The target is an arylesterase from Pseudomonadota.

Target sequence: MTKIHRQTAGNQFNKTKPLFKLSFAVLFVLSLLSCESQQEAGNPNQQLAQTAQQTTQDVNEAQSVKHEFFTILALGDSLTEGLGVKQDGNYPALLQQALHQQGYPQVKVINSGLSGETSSGLKNRLDWVLQLKPDLTILNIGANDAMRGLPLKLTTDNINNIIERIQAANSQVVLAGMQIYDNLGQEYVVGFKDMYPKLAKQHDLLMIPFFLEHVAGDPKLNQADMIHPTAAGYEIIVERNVLPTVLPLIKPLNN

Starting binder sequence: MIDELVAILKNSKDPEEKFDAFRKLKKEAPKEEFLEIMKELLESGEIDELQKNLFEPVYEYVKSQ

Computed backbone of the complex, before any changes:
Amino acid sequence: MTKIHRQTAGNQFNKTKPLFKLSFAVLFVLSLLSCESQQEAGNPNQQLAQTAQQTTQDVNEAQSVKHEFFTILALGDSLTEGLGVKQDGNYPALLQQALHQQGYPQVKVINSGLSGETSSGLKNRLDWVLQLKPDLTILNIGANDAMRGLPLKLTTDNINNIIERIQAANSQVVLAGMQIYDNLGQEYVVGFKDMYPKLAKQHDLLMIPFFLEHVAGDPKLNQADMIHPTAAGYEIIVERNVLPTVLPLIKPLNN
Amino acid sequence: MIDELVAILKNSKDPEEKFDAFRKLKKEAPKEEFLEIMKELLESGEIDELQKNLFEPVYEYVKSQ
């Protein structure tokens, strides 16, 4: 991706975050309307131009059907599902809202979180999920494996398989890194943390270094269990952790 | 409510709608009713193999609790 970040409005992104609307060319102001105003009966050059535009229109319609929405699949467990918060306060909903406010109304974010799920469970349902034909998948899985004390090699192998299958289904992958408390021994804790950047490097993925960065450990941003974010915690997760990683992949849709 | 969710699981052509109905059923139905519904769906032949791969691991986990 050579020059995806040449944006004349880049500084506006930093000035007034919630209300910046990127100058968004209406993709539906079609050259076809311009060509219709130029139609003249019996003009061979206009007939050739109409034929070429019809061919271009047919190709664009096929591409439009394939890409009616840019679909982001939020794939994972209770942190993705939004356990304990209202549907409009979880991270998939807030991410969609933030992307729409950034000028990407064509983006749909699908919440495919299932509370309590391990990497094995996600692997088993993956073909079901891929019926949604995502363009981009944000994958956040593995914390429940660790909480259950499952072997790190099993978790690593499962996530590797999941990434490969998502990529084979023509979806980009963003991997969300996770960390756990030191109740399983230092070797396991370090190995679990390091699994995510190793997998991201192996598969050439963008990565959210730590999904719960800026939120983990703060009682004002977590529910009483100190594990699951509040709605306020999810706002920070989206603004500070998720959106900065995802937005570079979305910007080409408008440029 | 529960009957409507079960009807979605059997009849919807939309995978997203089906998944939403499944999660709502798992969250809101009493455990024993959830297990009975899942068992009937898994045994009935009314769901395809992809739905079975989603439902069966969850059924077994909830049953073991």
């Amino acid at each position: 991706m050579t020059k995806i970040h040449r944006q004349t409005a880049g500084n506006q992104f930093n000035k007034t975050k919630p209300l910046f609307k990127l100058s968004f060319a209406v993709l539906f102001v079609l050259s076809l309307l311009s060509c219709e105003s130029q139609q003249e009966a019996g003009n061979p050059n206009q007939q050739l131009a109409q034929t070429a535009q019809q061919t271009t229109q047919d190709v664009n319609e096929a591409q439009s059907v394939k890409h009616e929405f840019f679909t982001i699949l939020a794939l994972g467990d209770s942190l993705t599902e939004g356990l304990g918060v209202k549907q409009d306060g979880n991270y998939p909903a807030l991410l969609q809202q933030a992307l729409h406010q950034q000028g990407y109304p064509q983006v749909k974010v699908i919440n495919s979180g299932l509370s309590g799920e391990t990497s094995s469970g996600l692997k088993n349902r993956l073909d079901w999920v891929l019926q949604l034909k995502p363009d981009l998948t944000i994958l956040n899985i593995g914390a429940n494996d660790a909480m259950r004390g499952l072997p790190l090699k099993l978790t690593t192998d499962n996530i590797n398989n999941i990434i490969e299958r998502i990529q084979a289904a023509n979806s980009q992958v963003v991997l969300a890194g996770m960390q756990i408390y030191d109740n399983l021994g230092q070797e396991y804790v370090v190995g679990f943390k390091d699994m995510y950047p190793k997998l991201a490097k192996q598969h050439d993925l963008l990565m959210i270094p730590f999904f719960l960065e800026h939120v983990a450990g703060d009682p004002k941003l977590n529910q009483a269990d100190m594990i699951h974010p509040t709605a306020a915690g999810y706002e920070i997760i989206v603004e500070r952790n998720v959106l900065p990683t995802v937005l570079p992949l979305i910007k080409p849709l408008n440029n | 409510m529960i009957d409507e969710l079960v009807a979605i699981l059997k009849n919807s052509k939309d995978p997203e709608e089906k998944f939403d109905a499944f999660r709502k059923l798992k969250k809101e139905a009493p455990k024993e009713e959830f297990l009975e519904i899942m068992k009937e769906l898994l045994e009935s032949g009314e769901i395809d193999e992809l739905q079975k791969n989603l439902f069966e691991p969850v059924y077994e986990y909830v049953k073991s609790q």

All structures and changes in binding described here are computed, not measured.

## Design 1: Pro15, Phe19 and Arg23

In the starting binder, our current lead, Pro15 touches target Trp128 and Gln131, and Phe19 covers target Ser112 to Leu114 and Arg125. Binder Arg23 hydrogen-bonds to target Asn111 and Gly113. What happens with Pro15→Ile, Phe19→Tyr and Arg23→Gln?

Result: Computed binding goes down sharply, and the binder cannot be placed reliably. No single substitution can be blamed.

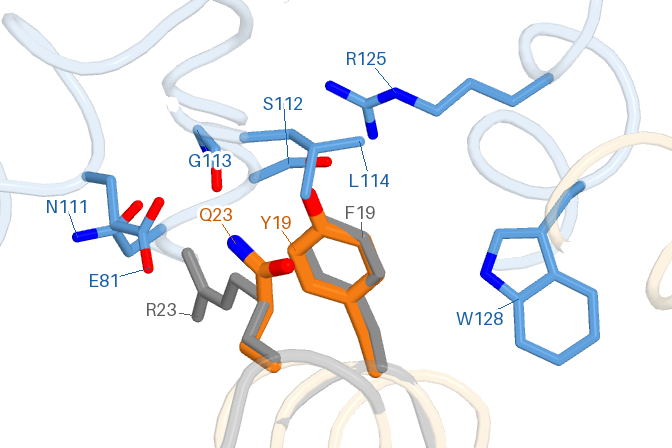
Phe19→Tyr and Arg23→Gln overlaid on the earlier pose, with old side chains gray, new ones orange, and target residues, including Asn111 and Arg125, blue. Dashes in these pictures mark polar contacts in a single prediction; the description keeps to bonds found in a majority of the models.

## Design 2: Pro15, Glu16 and Lys18

On binder helix 2, Pro15 and Lys18 meet target Trp128, while Glu16 forms a salt bridge with target Lys108. How do the aromatic substitutions Pro15→Trp, Glu16→Phe and Lys18→Phe fare?

Result: The predicted effect is strongly negative, with no dependable bound structure. Crowding by the rings or loss of the charge pair could be responsible.

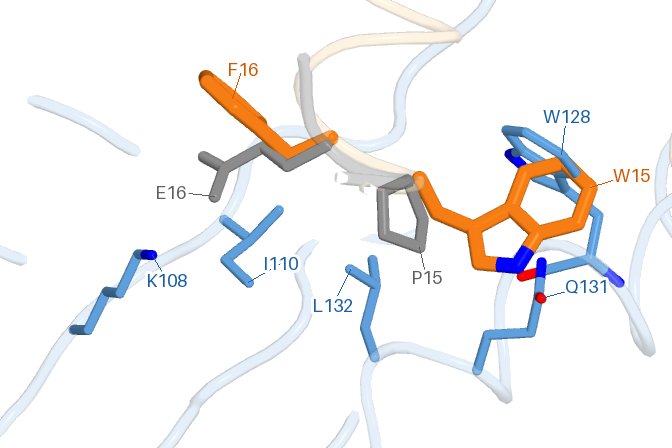
Glu16→Phe and Pro15→Trp overlaid on the earlier pose, near target Lys108 and Trp128.

## Design 3: Arg23 and Leu50

Binder Arg23 reaches the backbone of target Asn111 and Gly113. Leu50, on binder helix 4, rests against target Asp127, Trp128 and Gln131. What follows from Arg23→His and Leu50→Thr?

Result: The modelled interface deteriorates badly, and the binder shifts. His23 retains only target Leu114, and Thr50 only target Trp128. Both side chains are shorter, so lost reach at either site may matter.

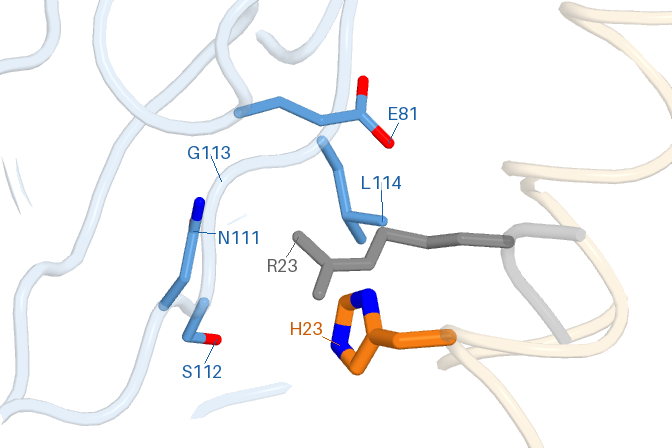
Arg23→His beside target Glu81 and Asn111 to Leu114.

## Design 4: Pro15 and Lys18

Binder Pro15 and Lys18 both lie against target Trp128. What do Pro15→Trp and Lys18→Leu do beside that ring?

Result: They are predicted to weaken binding greatly. Binder Trp15 hydrogen-bonds to the backbone of target Trp128 and reaches Ile110, Val129 and Leu132, but binder Leu18 only grazes Trp128. The binder moves, and its Phe19 loses target Arg125, among other losses. The local gains may come at the expense of the overall fit.

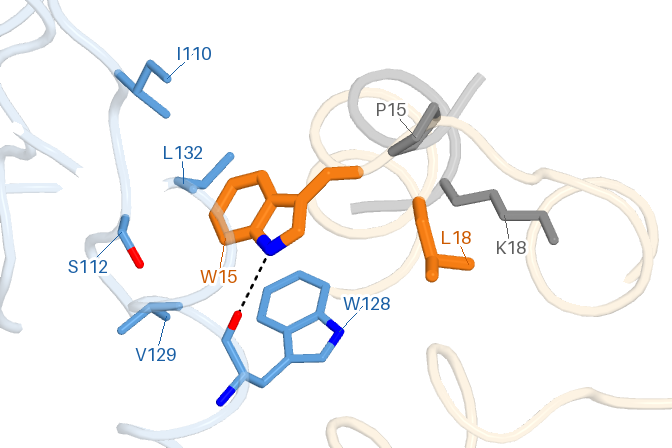
Pro15→Trp and Lys18→Leu near target Ile110, Trp128 and Leu132, with the old binder overlaid on the new pose.

## Design 5: Glu16 and Lys26

Binder Glu16 pairs with target Lys108 and touches Ile110, while binder Lys26 only brushes target Leu114 and Ser115. What if Glu16→Met and Lys26→Val remove both charges?

Result: Computed binding drops steeply, leaving the binder's position uncertain. Methionine cannot form the salt bridge, a plausible cause, although Val26 may also contribute.

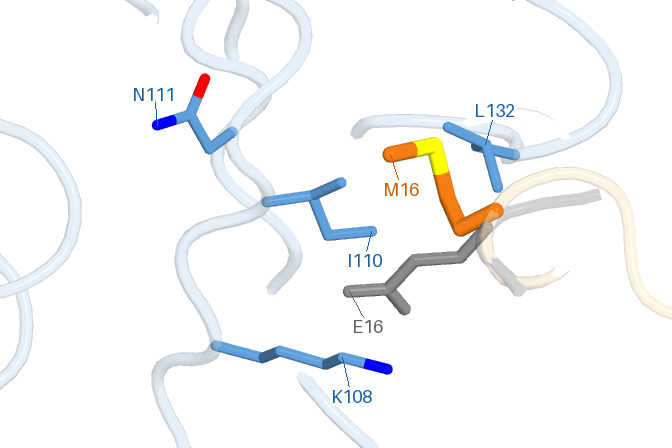
Glu16→Met overlaid on the earlier pose, near target Lys108 and Ile110.

## Design 6: Gln51 and Glu56

On binder helix 4, Gln51 leans on target Trp128, and Glu56 has no lasting contact with the target. Where do Gln51→Met and Glu56→Gln take us?

Result: The predicted effect is large and negative, and no trustworthy complex emerges. The old contacts do not explain why such modest substitutions cost so much.

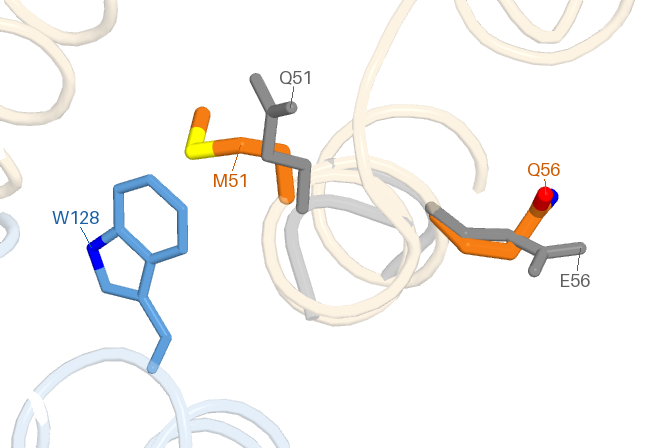
Gln51→Met and Glu56→Gln overlaid on the earlier pose, with target Trp128.

## Design 7: Lys18 and Leu54

Binder Lys18 and Leu54 both contact target Trp128, and Leu54 also meets target Arg125. What should we expect from Lys18→Ile and Leu54→Ile?

Result: Computed binding goes down a long way. Both isoleucines keep those partners, yet binder Arg23 loses target Leu114, and binder Leu50 loses target Asp127 and Gln131. Isoleucine branches close to the backbone, which may disturb how the helices settle.

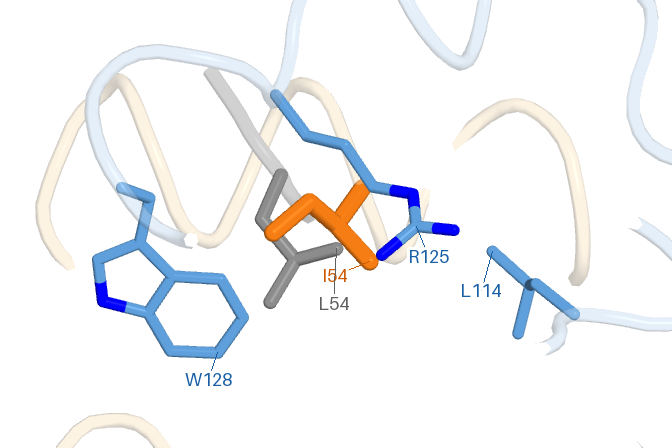
Leu54→Ile beside target Leu114, Arg125 and Trp128.

## Design 8: Glu16 and Lys26

Recall that binder Glu16 pairs with target Lys108, while binder Lys26 skims target Leu114 and Ser115. What comes of relocating the negative charge through Glu16→Leu and Lys26→Glu?

Result: This is predicted to weaken binding severely, with no settled placement. The salt bridge is again a suspect, since an acid at position 26 is probably too distant to replace it.

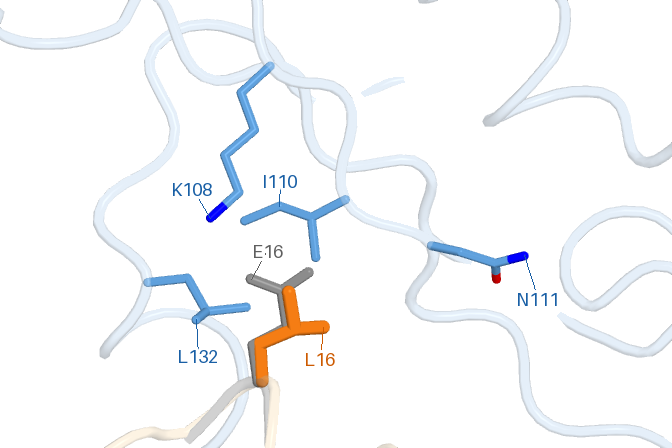
Glu16→Leu overlaid on the earlier pose, near target Lys108 and Ile110.

## Design 9: Glu16 and Lys18

Binder Glu16 faces target Lys108, and binder Lys18 flanks target Trp128. How does the interface respond to Glu16→Arg and Lys18→Arg?

Result: The modelled interface deteriorates greatly, and no reliable arrangement is found. Position 18 keeps its charge, but Arg16 may repel target Lys108. The starting binder remains the current lead.

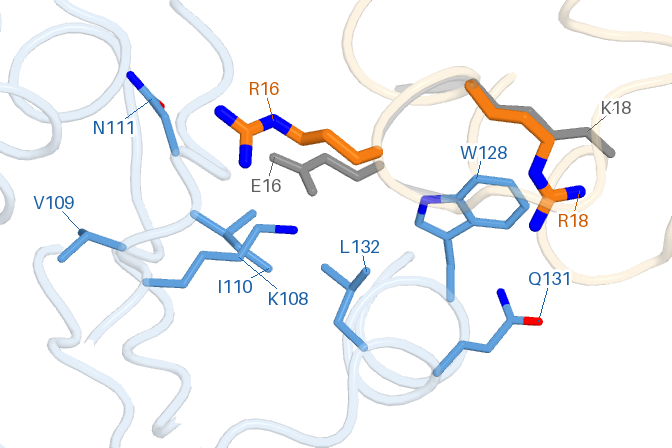
Glu16→Arg and Lys18→Arg overlaid on the earlier pose, near target Lys108 and Trp128.

## Design 10: Lys18 and Pro57

Binder Lys18 sits against target Trp128, while Pro57, within binder helix 4, scarcely reaches target Asn124. What is the effect of Lys18→Ser and Pro57→Thr?

Result: Computed binding goes up, and both substitutions enter the current lead. Binder Thr57 hydrogen-bonds to Asn124, Ser18 keeps its contact with Trp128, and binder Phe19 now touches that ring too. The new bond, a helix relieved of proline, or extra room around Trp128 could each help.

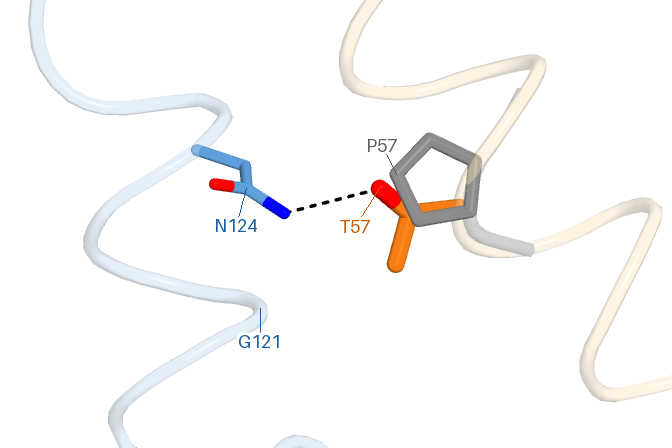
Pro57→Thr beside target Gly121 and Asn124.

## Design 11: Leu50 and Leu54

In the current lead, Leu50 touches target Asp127 and Trp128, and Leu54 touches target Arg125 and Trp128. Which way do Leu50→Pro and Leu54→Tyr move the prediction?

Result: The modelled interface improves, and both are carried forward. The binder shifts, with its Pro50 also reaching target Gln131. Binder Tyr54 keeps leucine's partners and hydrogen-bonds to target Ser112 and Arg125. A ring with a polar tip plausibly suits this partly polar site, though its effect cannot be separated from proline's.

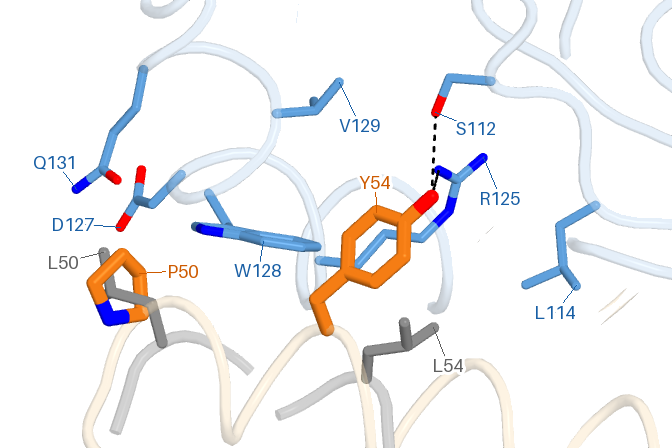
Leu54→Tyr and Leu50→Pro among target Ser112, Arg125, Trp128 and Gln131.

## Design 12: Glu16 and Tyr54

Binder Glu16 still pairs with target Lys108 and also touches Leu132. Binder Tyr54 engages target Ser112, Arg125 and Trp128. What do Glu16→Trp and Tyr54→Asp bring?

Result: Computed binding falls heavily, and the bound orientation is unresolved. Aspartate could in principle pair with Arg125, but giving up both the existing salt bridge and the ring against Trp128 probably costs more.

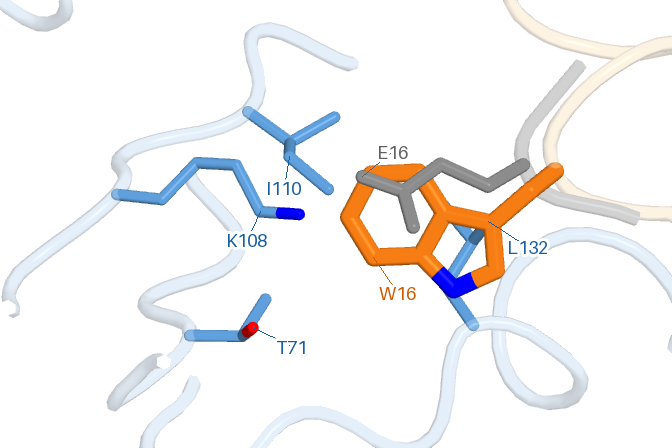
Glu16→Trp overlaid on the earlier pose, near target Lys108 and Leu132.

## Design 13: Pro15, Asp20 and Lys27

Binder Pro15 now touches only target Gln131, binder Asp20 has no stable partner on the target, and binder Lys27 hydrogen-bonds to target Gln87. How about Pro15→Ile, Asp20→Asn and Lys27→Arg?

Result: Together they are predicted to strengthen binding, and this design becomes the current lead. Ile15 spans target Trp128, Gln131 and Leu132. Arg27 keeps the bond to Gln87 and also lies against it, while Asn20 stays unengaged. The added packing may explain the gain, even though binder Tyr54 loses its bond to target Ser112. Pro15→Ile also appears in design 1, so a substitution cannot be judged from one combination.

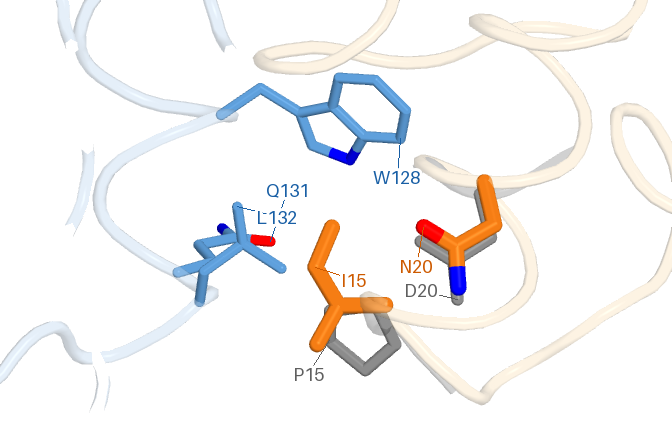
Pro15→Ile and Asp20→Asn, with target Trp128, Gln131 and Leu132.

## Design 14: Ser18 and Gln51

Binder Ser18 and Gln51 approach target Trp128 from different helices. What happens when Ser18→Trp and Gln51→Tyr make both aromatic?

Result: The predicted effect is strongly negative, and the binder finds no convincing seat. The space around Trp128 may be too tight for more rings.

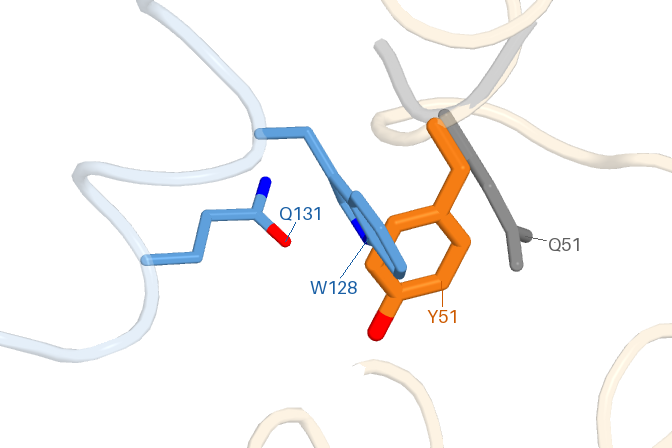
Gln51→Tyr overlaid on the earlier pose, beside target Trp128 and Gln131.

## Design 15: Ile15 and Arg23

Binder Ile15 covers target Trp128, Gln131 and Leu132, and binder Arg23 hydrogen-bonds to the backbone of target Asn111. Where do Ile15→His and Arg23→Ser leave us?

Result: Computed binding is about unchanged, and the current lead stays. His15 keeps isoleucine's partners and adds a hydrogen bond to the Trp128 backbone, while Ser23 makes no persistent contact. Either gain offsets loss, or Arg23 contributes little in this lead.

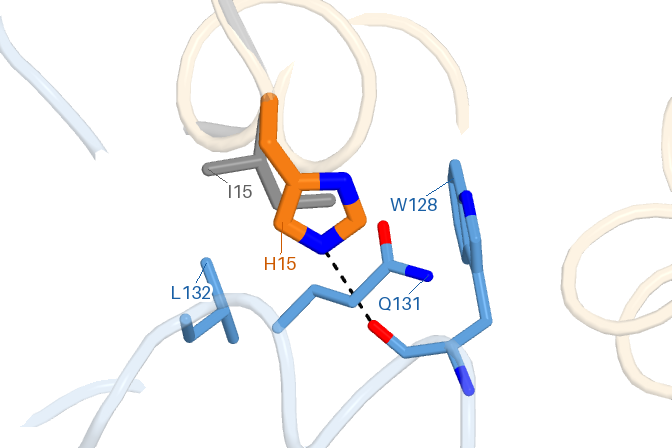
Ile15→His near target Trp128, Gln131 and Leu132, with the old binder overlaid on the new pose.

## Design 16: Pro50 and Tyr54

Binder Pro50 meets target Asp127, Trp128 and Gln131, and binder Tyr54 lies along target Arg125 and Trp128. What do Pro50→Ala and Tyr54→Phe do?

Result: The modelled interface deteriorates sharply, so neither is kept. Ala50 loses Gln131, while Phe54 keeps its partners and adds target Leu114. The binder shifts, drawing its Phe19 off target Ile110 and Leu132. The proline ring, the tyrosine hydroxyl or both may help set the binder's orientation.

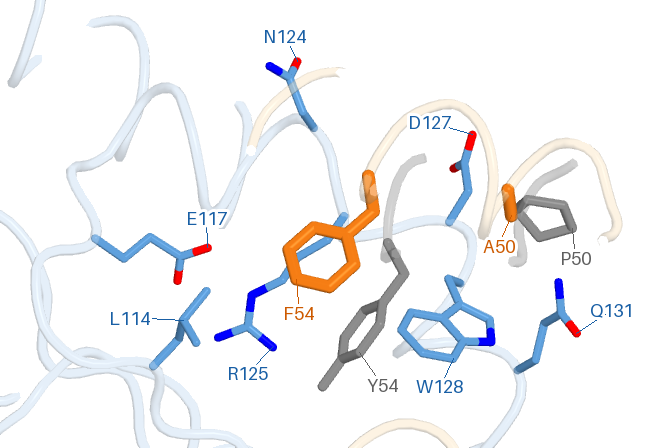
Tyr54→Phe and Pro50→Ala among target Leu114, Arg125, Trp128 and Gln131.

## What the predictions favor

The best overall is design 13, with far stronger predicted binding than the start. It carries Pro15→Ile, Lys18→Ser, Asp20→Asn, Lys27→Arg, Leu50→Pro, Leu54→Tyr and Pro57→Thr.

Final binder sequence: MIDELVAILKNSKDIEESFNAFRKLKREAPKEEFLEIMKELLESGEIDEPQKNYFETVYEYVKSQ

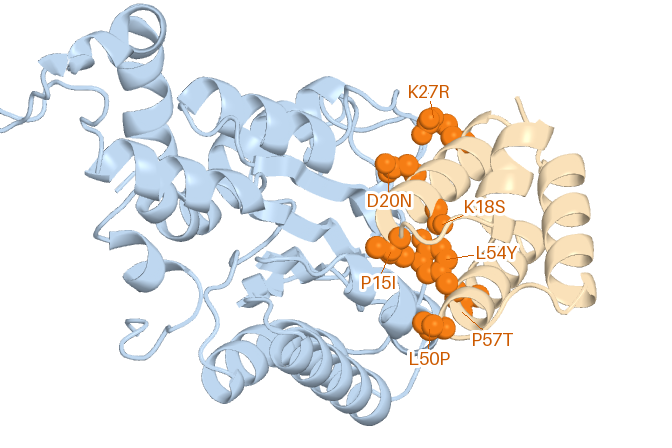
The final complex, with the target pale blue, the binder pale orange, and side chains that differ from the start as orange spheres.

The interface is modelled with confidence and centers on target Trp128, surrounded by binder Ile15, Ser18 and Phe19 from helix 2 and Pro50, Gln51, Tyr54 and Phe55 from helix 4. The predictions favor a medium-sized side chain at 15, a small one at 18, and proline at 50 together with tyrosine at 54. They also favor keeping Gln51 and the Phe19 ring, which reaches the target's hydrophobic Ile110 and Leu132.

Around this center, the favored contacts are largely polar. Binder Glu16 pairs with target Lys108, binder Lys26 with target Glu81, and binder Arg27 with target Gln87. Binder Arg23 bonds to target Asn111, though it may be replaceable. Along helix 4, binder Thr57 ends up against target Gly121 and Arg125, binder Val58 meets target Leu114, and binder Tyr61 hydrogen-bonds to target Thr118.

No substitution is tested alone, so these preferences are inferences. The predictions favor an acid at binder position 16, since every design replacing it loses a reliable placement. They argue against large hydrophobic side chains at 18, extra bulky rings at 15 or 51, and trimming Pro50 and Tyr54 together.